# Shaping a minibinder for a DUF4148 protein

The starting design is a helical minibinder of 92 residues that lays helices 1 and 4 against a bacterial DUF4148 domain-containing protein.

Target: MKSTTYSLTRKTLILAGLIAATLGAVTAEAGPGRYRFNQDNAPGWTLMAPAERSEFQTKMRSAKTYGDCKATQAEHHMAMEARAKEKGVTLLAPRNNACDQMKARGFIK

Starting design: LKFEIYILLDKLDDIQELVAKGKISDKEFKISMKIILNQIIALENIVGISHPEENEKIVSLLDSDIPLSKDEKIEIIEIFMNRLDKILKKLQ

Predicted complex (target, then binder):
């Protein structure tokens, strides 16, 4: 299906320089800086393609309040219920509520 | 050890955003991920975990000239994050 394509090289490993600089950004009292999504906290995880999972995570991380988080989560849940019905599968409830955890851990208000 | 794991998880989050935005070339992705994979393997060896078949498959993809799709790149990132989480659980 896909033949070889050549993209631009040498957008340069600024990442390598950033890697060295980030040692000072993590302190002994700092935990993980970003809430991560997985099958335990994201409805319909296995029904999403990997790129969709990334987009969902970006949307959830953009919420500034608990209310915004819950609205995004409800919209996603409705989309996943529709997709599960289309595929004839049961939508599994996540083990953890992401909005509750994000609020408890200080990621949102 | 936990500190190094958190640094790697943060790097993987940054790469995931670059992949999503189309701001990292296939070659830059492969170079970065090979470096990170070697770091993950070293950490896994310390705690007695190995994934020889998965490593072989991933190295083959990262050494190939065939461009990876966005979905394939994000799937590799997710695999790396899951392996780092497994190391964290073993340390706690």
């Amino acid at each position: 299906m896909k033949s070889t394509t050549y993209s631009l090289t040498r957008k340069t490993l600024i990442l390598a320089g950033l890697i060295a600089a980030t040692l000072g950004a993590v302190t002994a009292e700092a935990g993980p800086g970003r809430y991560r999504f997985n099958q335990d906290n994201a409805p319909g995880w296995t029904l999403m393609a990997p790129a969709e999972r990334s987009e969902f995570q970006t949307k959830m991380r953009s919420a500034k309040t608990y209310g915004d988080c819950k609205a995004t989560q409800a919209e996603h849940h409705m989309a996943m219920e529709a997709r599960a019905k289309e595929k004839g599968v049961t939508l599994l409830a996540p083990r953890n509520n992401a909005c509750d955890q994000m609020k408890a851990r200080g990621f949102i208000k | 050890l936990k500190f190094e794991i958190y640094i790697l998880l943060d790097k993987l989050d940054d790469i995931q955003e670059l992949v999503a935005k189309g701001k990292i070339s296939d070659k830059e992705f492969k170079i970065s991920m090979k470096i990170i994979l070697n770091q993950i393997i070293a950490l896994e060896n310390i705690v007695g975990i190995s994934h020889p078949e998965e490593n072989e498959k991933i190295v083959s993809l990262l050494d190939s000239d065939i461009p990876l799709s966005k979905d394939e790149k994000i799937e590799i990132i997710e695999i790396f994050m899951n392996r780092l989480d497994k190391i964290l659980k073993k340390l706690q």

Binder helix 1 follows an arginine-rich target loop. Its D10, D13, D14 and E17 form salt bridges with target R34, and D13 also pairs with target R61. On binder helix 4, K70, D71, I74 and E75 gather around target P50 and A51 at the start of a helix, while E78 and D85 pair with target R53 and R36, respectively.

All structures and outcomes here are computed, not measured in an assay. Each variant is made from the best design so far and compared with it.

## The loop edge and the P50 patch

As far as predicted binding goes, Y6E is neutral. The binder's tyrosine rests on target P32, whereas glutamate finds no lasting partner and the pose shifts. This ring contact appears dispensable, but with nothing gained, Y6 stays.

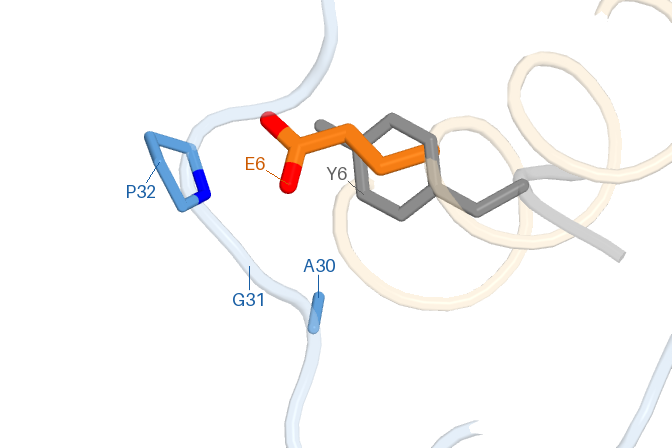
Y6E, with the old side chain in gray, the new one in orange and target A30, G31 and P32 in blue. These views use one predicted model apiece and draw its polar contacts as dashes; the description keeps to bonds found in a majority of the models.

With K11W and I74E applied, predicted binding is greatly reduced. Binder K11 has no stable contact, but I74 covers target P50, A51 and S54. The variant cannot be placed reliably on the target. The cost of burying a carboxylate is a plausible cause, although the mutations are not tested separately.

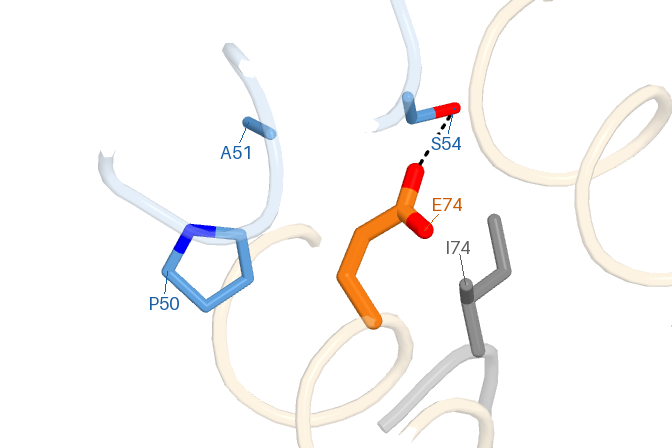
I74E beside target P50, A51 and S54.

The K23R and P67G substitutions are neutral with respect to computed affinity. Both lie in binder loops and hold no target residue before or after, which may explain the tolerance despite a shift in pose.

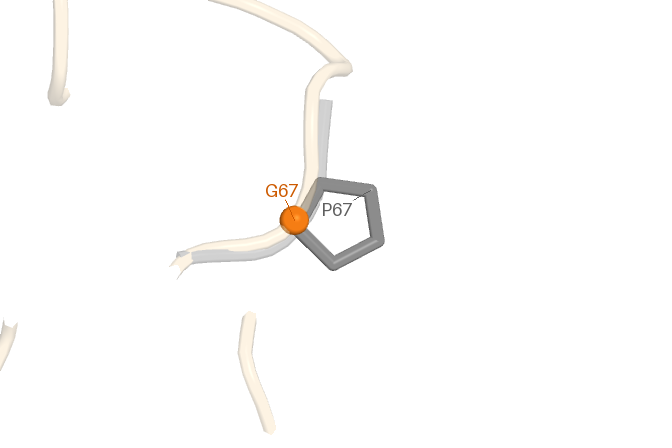
P67G, with the old binder laid onto the new pose and no target residue close enough to draw.

D71F is predicted to weaken binding sharply. The binder's aspartate sits against target P50 and hydrogen-bonds to the backbone of A51; phenylalanine merely leans on A51. As the pose adjusts, new contacts form, but others go, including the salt bridge from binder D85 to target R36. Backbone amides at the start of a helix need acceptors, which probably favors aspartate here.

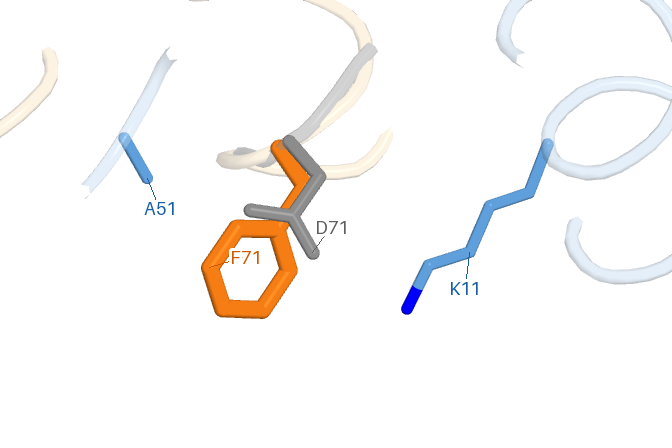
D71F with target K11 and A51.

For modelled binding, G22Q with E75V is detrimental. Binder loop position 22 remains free of the target. V75 keeps the glutamate's contact with target P50 and adds target L18 and I19, while binder K57, S60 and L61 meet the target's N-terminal region. These added contacts do not explain the decline.

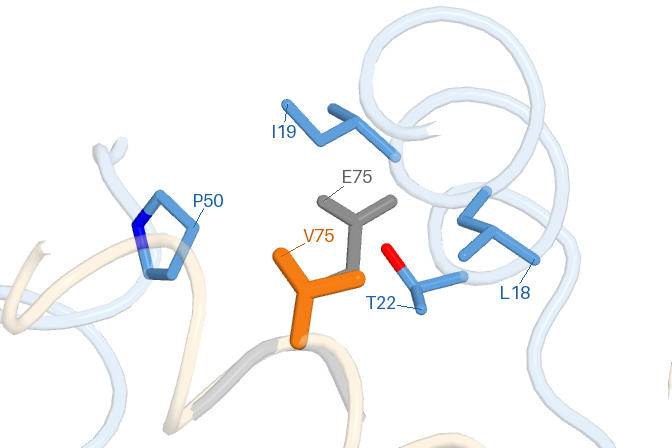
E75V with target L18, I19, T22 and P50.

With K70M in place, binding is expected to be maintained. Lysine and methionine both lie against target A51, suggesting that this helix 4 contact depends on a flexible aliphatic chain more than on charge.

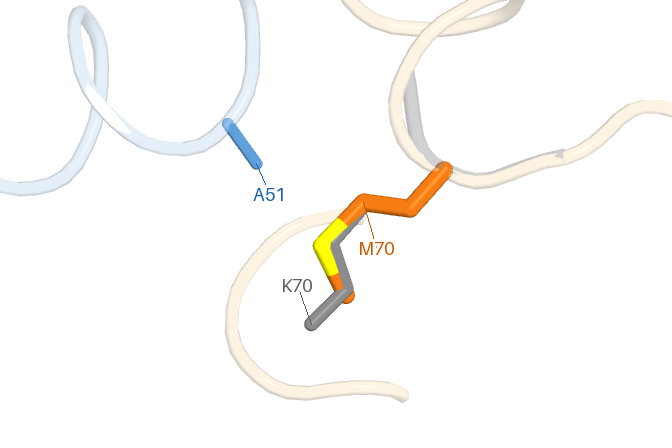
K70M next to target A51.

## The periphery and the helix 4 face

The F3S and E28P mutations leave predicted affinity about the same. Binder F3, on helix 1, has no regular partner, and serine only grazes target T27. Position 28, on helix 2, stays out of contact. The binder adopts a different pose with no evident benefit.

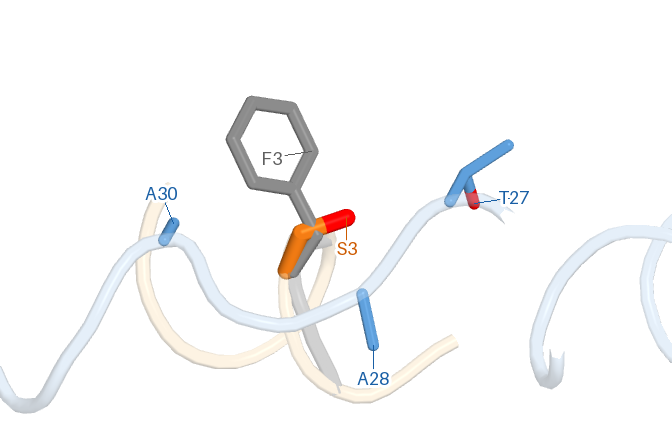
F3S near target T27, A28 and A30.

E75F has no appreciable effect on modelled binding. Phenylalanine rests on target P50, as glutamate does. Aromatic rings often stack well on proline, but here the ring seems only an adequate replacement, and the negative charge appears unnecessary.

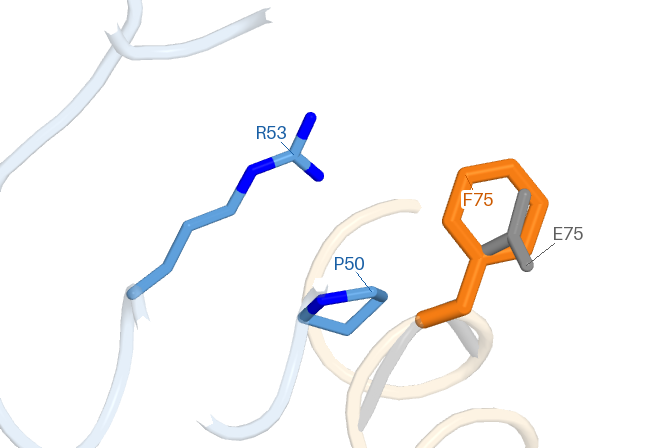
E75F with target P50 and R53.

In terms of computed binding, I74T is detrimental. Threonine retains target P50 and A51 but no longer reaches S54. Being shorter and more polar, it probably fills this patch less well than isoleucine, an interpretation that also fits the variant containing I74E.

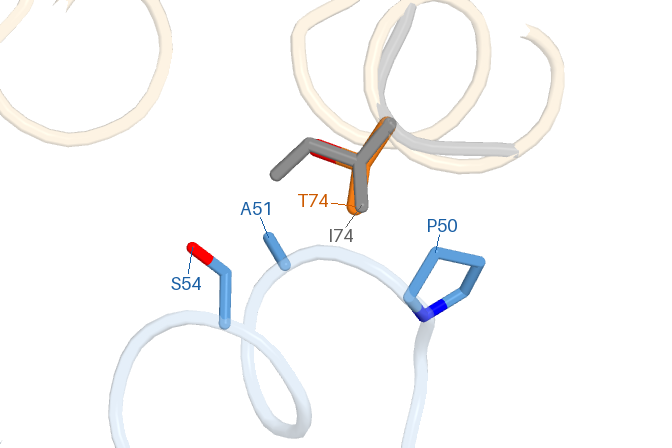
I74T facing target P50, A51 and S54.

With I7Y and E78D applied, predicted binding falls steeply. Binder position 7 engages no target residue in either form. D78 preserves the salt bridge to target R53 and also meets P50, but in a different pose. The shorter acid may demand a less favorable approach, though its effect is not isolated.

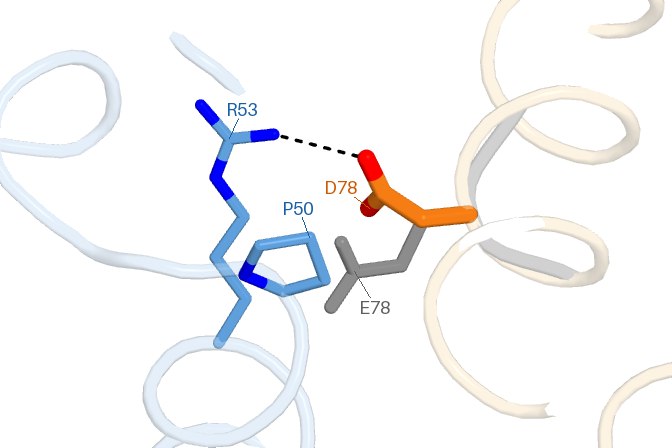
E78D with target P50 and R53.

The P67G substitution alone is neutral for expected affinity. Neither proline nor glycine makes a lasting target contact, so the rigidity of this binder loop seems to matter little.

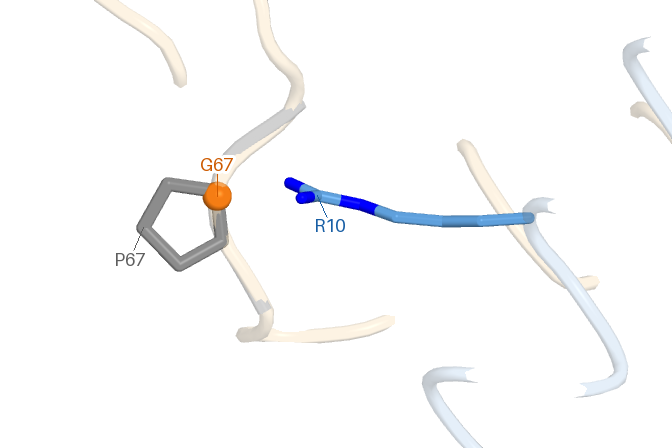
P67G with target R10.

I7W leaves predicted binding essentially unchanged. Like isoleucine, tryptophan stays off the target, although neighboring binder Y6 loses target P32. Tolerance of this large ring suggests, without proving, that E78D is the costlier partner of I7Y. The starting design is still the best design so far.

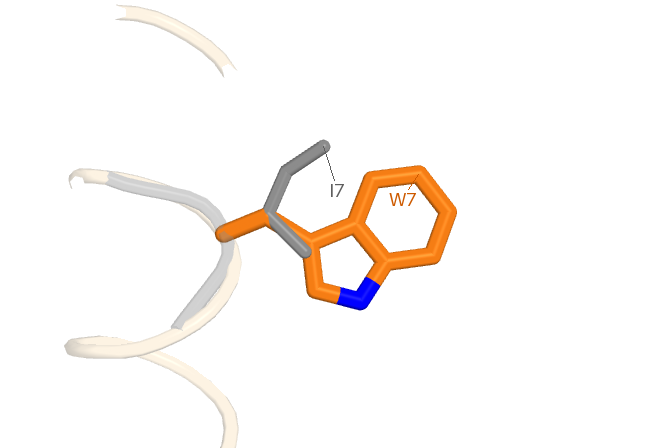
I7W, with no target residue near enough to show.

## The R34 region and its surroundings

As far as modelled binding goes, E17Q is beneficial. Binder E17 forms a salt bridge with target R34, whereas glutamine only brushes R34 and R61. Since binder D10, D13 and D14 already surround R34, another acid may cost more in repulsion and lost hydration than it returns. E17Q is carried forward in the best design so far.

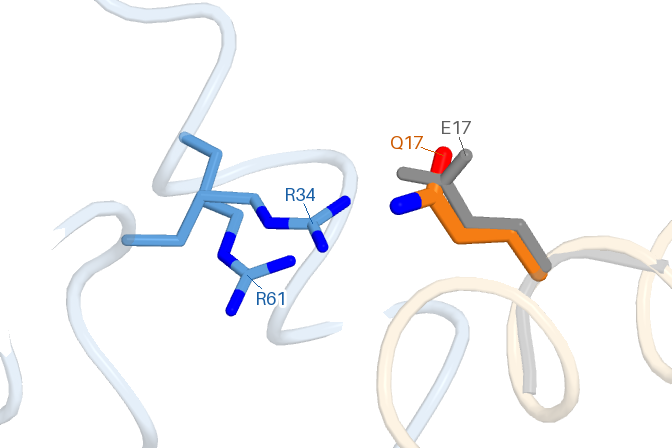
E17Q near target R34 and R61.

With Q17D and D71S introduced, binding is predicted to be much reduced. No dependable pose emerges. Aspartate replaces the lightly touching glutamine and returns charge to the binder's acidic cluster, while serine may be too short to reproduce the bond from D71 to the backbone of target A51. Either or both could be responsible.

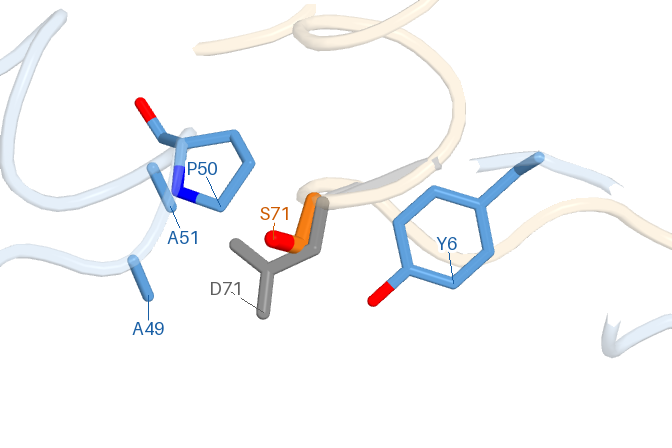
D71S laid onto the earlier design's pose, with target Y6, A49, P50 and A51.

The N45K mutation is neutral with respect to computed affinity. Neither side chain at this helix 2 position engages the target, so the added charge probably lies too far away to matter. N45 is retained.

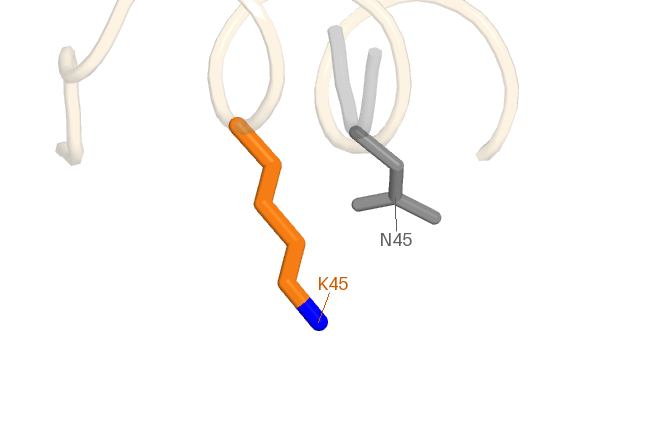
N45K, with no target residue within drawing range.

Together, A20Q and E75Y improve predicted binding. Binder A20 scarcely reaches target S54, but glutamine lies along S54 and E55 and hydrogen-bonds to both and to T58. Y75, like glutamate, rests on target P50. The new polar network and the neutral result for E75F point toward Q20, but neither mutation is tested alone. Both join the best design so far.

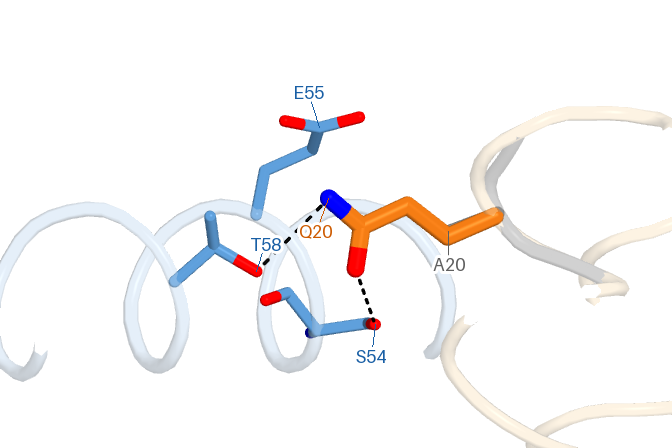
A20Q with target S54, E55 and T58.

For expected binding, D13Q with Y75L is detrimental. Binder Q13 lies against target R34 and R36 and hydrogen-bonds to R61, but lacks the aspartate's salt bridges to R34 and R61. L75 keeps target P50 and adds I19 and T22, as binder K57 and L61 again meet the target's N-terminal region. Binder Q20 loses its bond to target E55, and binder M81 leaves target R36. Lost charge pairing, the shifted pose or both may account for the result, and neither mutation is kept.

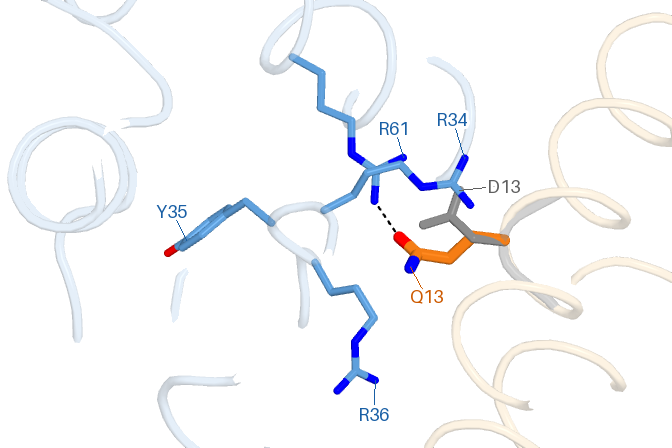
D13Q with target R34, Y35, R36 and R61.

## The whole interface

The best design overall carries E17Q, A20Q and E75Y. It is predicted to bind far better than the starting design, and its interface is modelled with confidence.

Final design: LKFEIYILLDKLDDIQQLVQKGKISDKEFKISMKIILNQIIALENIVGISHPEENEKIVSLLDSDIPLSKDEKIYIIEIFMNRLDKILKKLQ

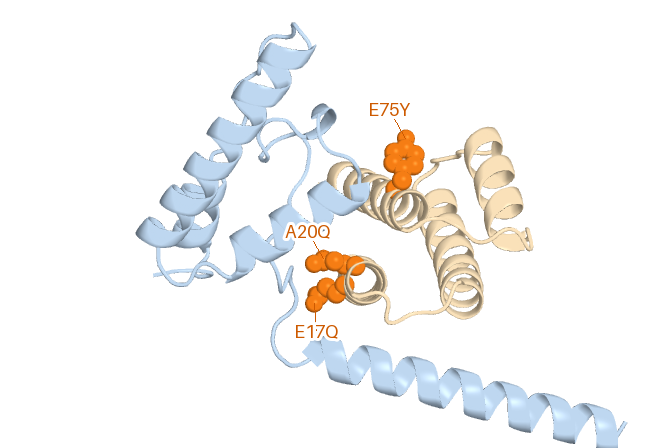
The final complex, with the target in pale blue, the binder in pale orange and the side chains that differ from the start as orange spheres.

On binder helix 1, the predictions favor a design with acids at 10, 13 and 14 around target R34, with D13 also reaching R61, followed by neutral amides. Glutamine is preferred to glutamate at 17, and glutamines at 16 and 20 hydrogen-bond along the target helix from S54 to T58.

On helix 4, they favor aspartate at 71 for the backbone of target A51 and a hydrophobic side chain such as isoleucine at 74 over P50, A51 and S54. Binder E78 pairs with target R53, while binder M81 and D85 join L9 around target R36. Position 70 accepts lysine or methionine, and 75 accepts glutamate or an aromatic ring.

The predictions argue against a bulky hydrophobe at 71 and a small polar residue at 74. More tentatively, because these come from paired mutations, they discourage a charge at 74, serine at 71, a shorter acid at 78, neutralizing 13, and valine or leucine at 75. Extra packing on the target's N-terminal region brings no predicted gain in these variants, so the priority is to match the arginine loop and the helix beginning at P50.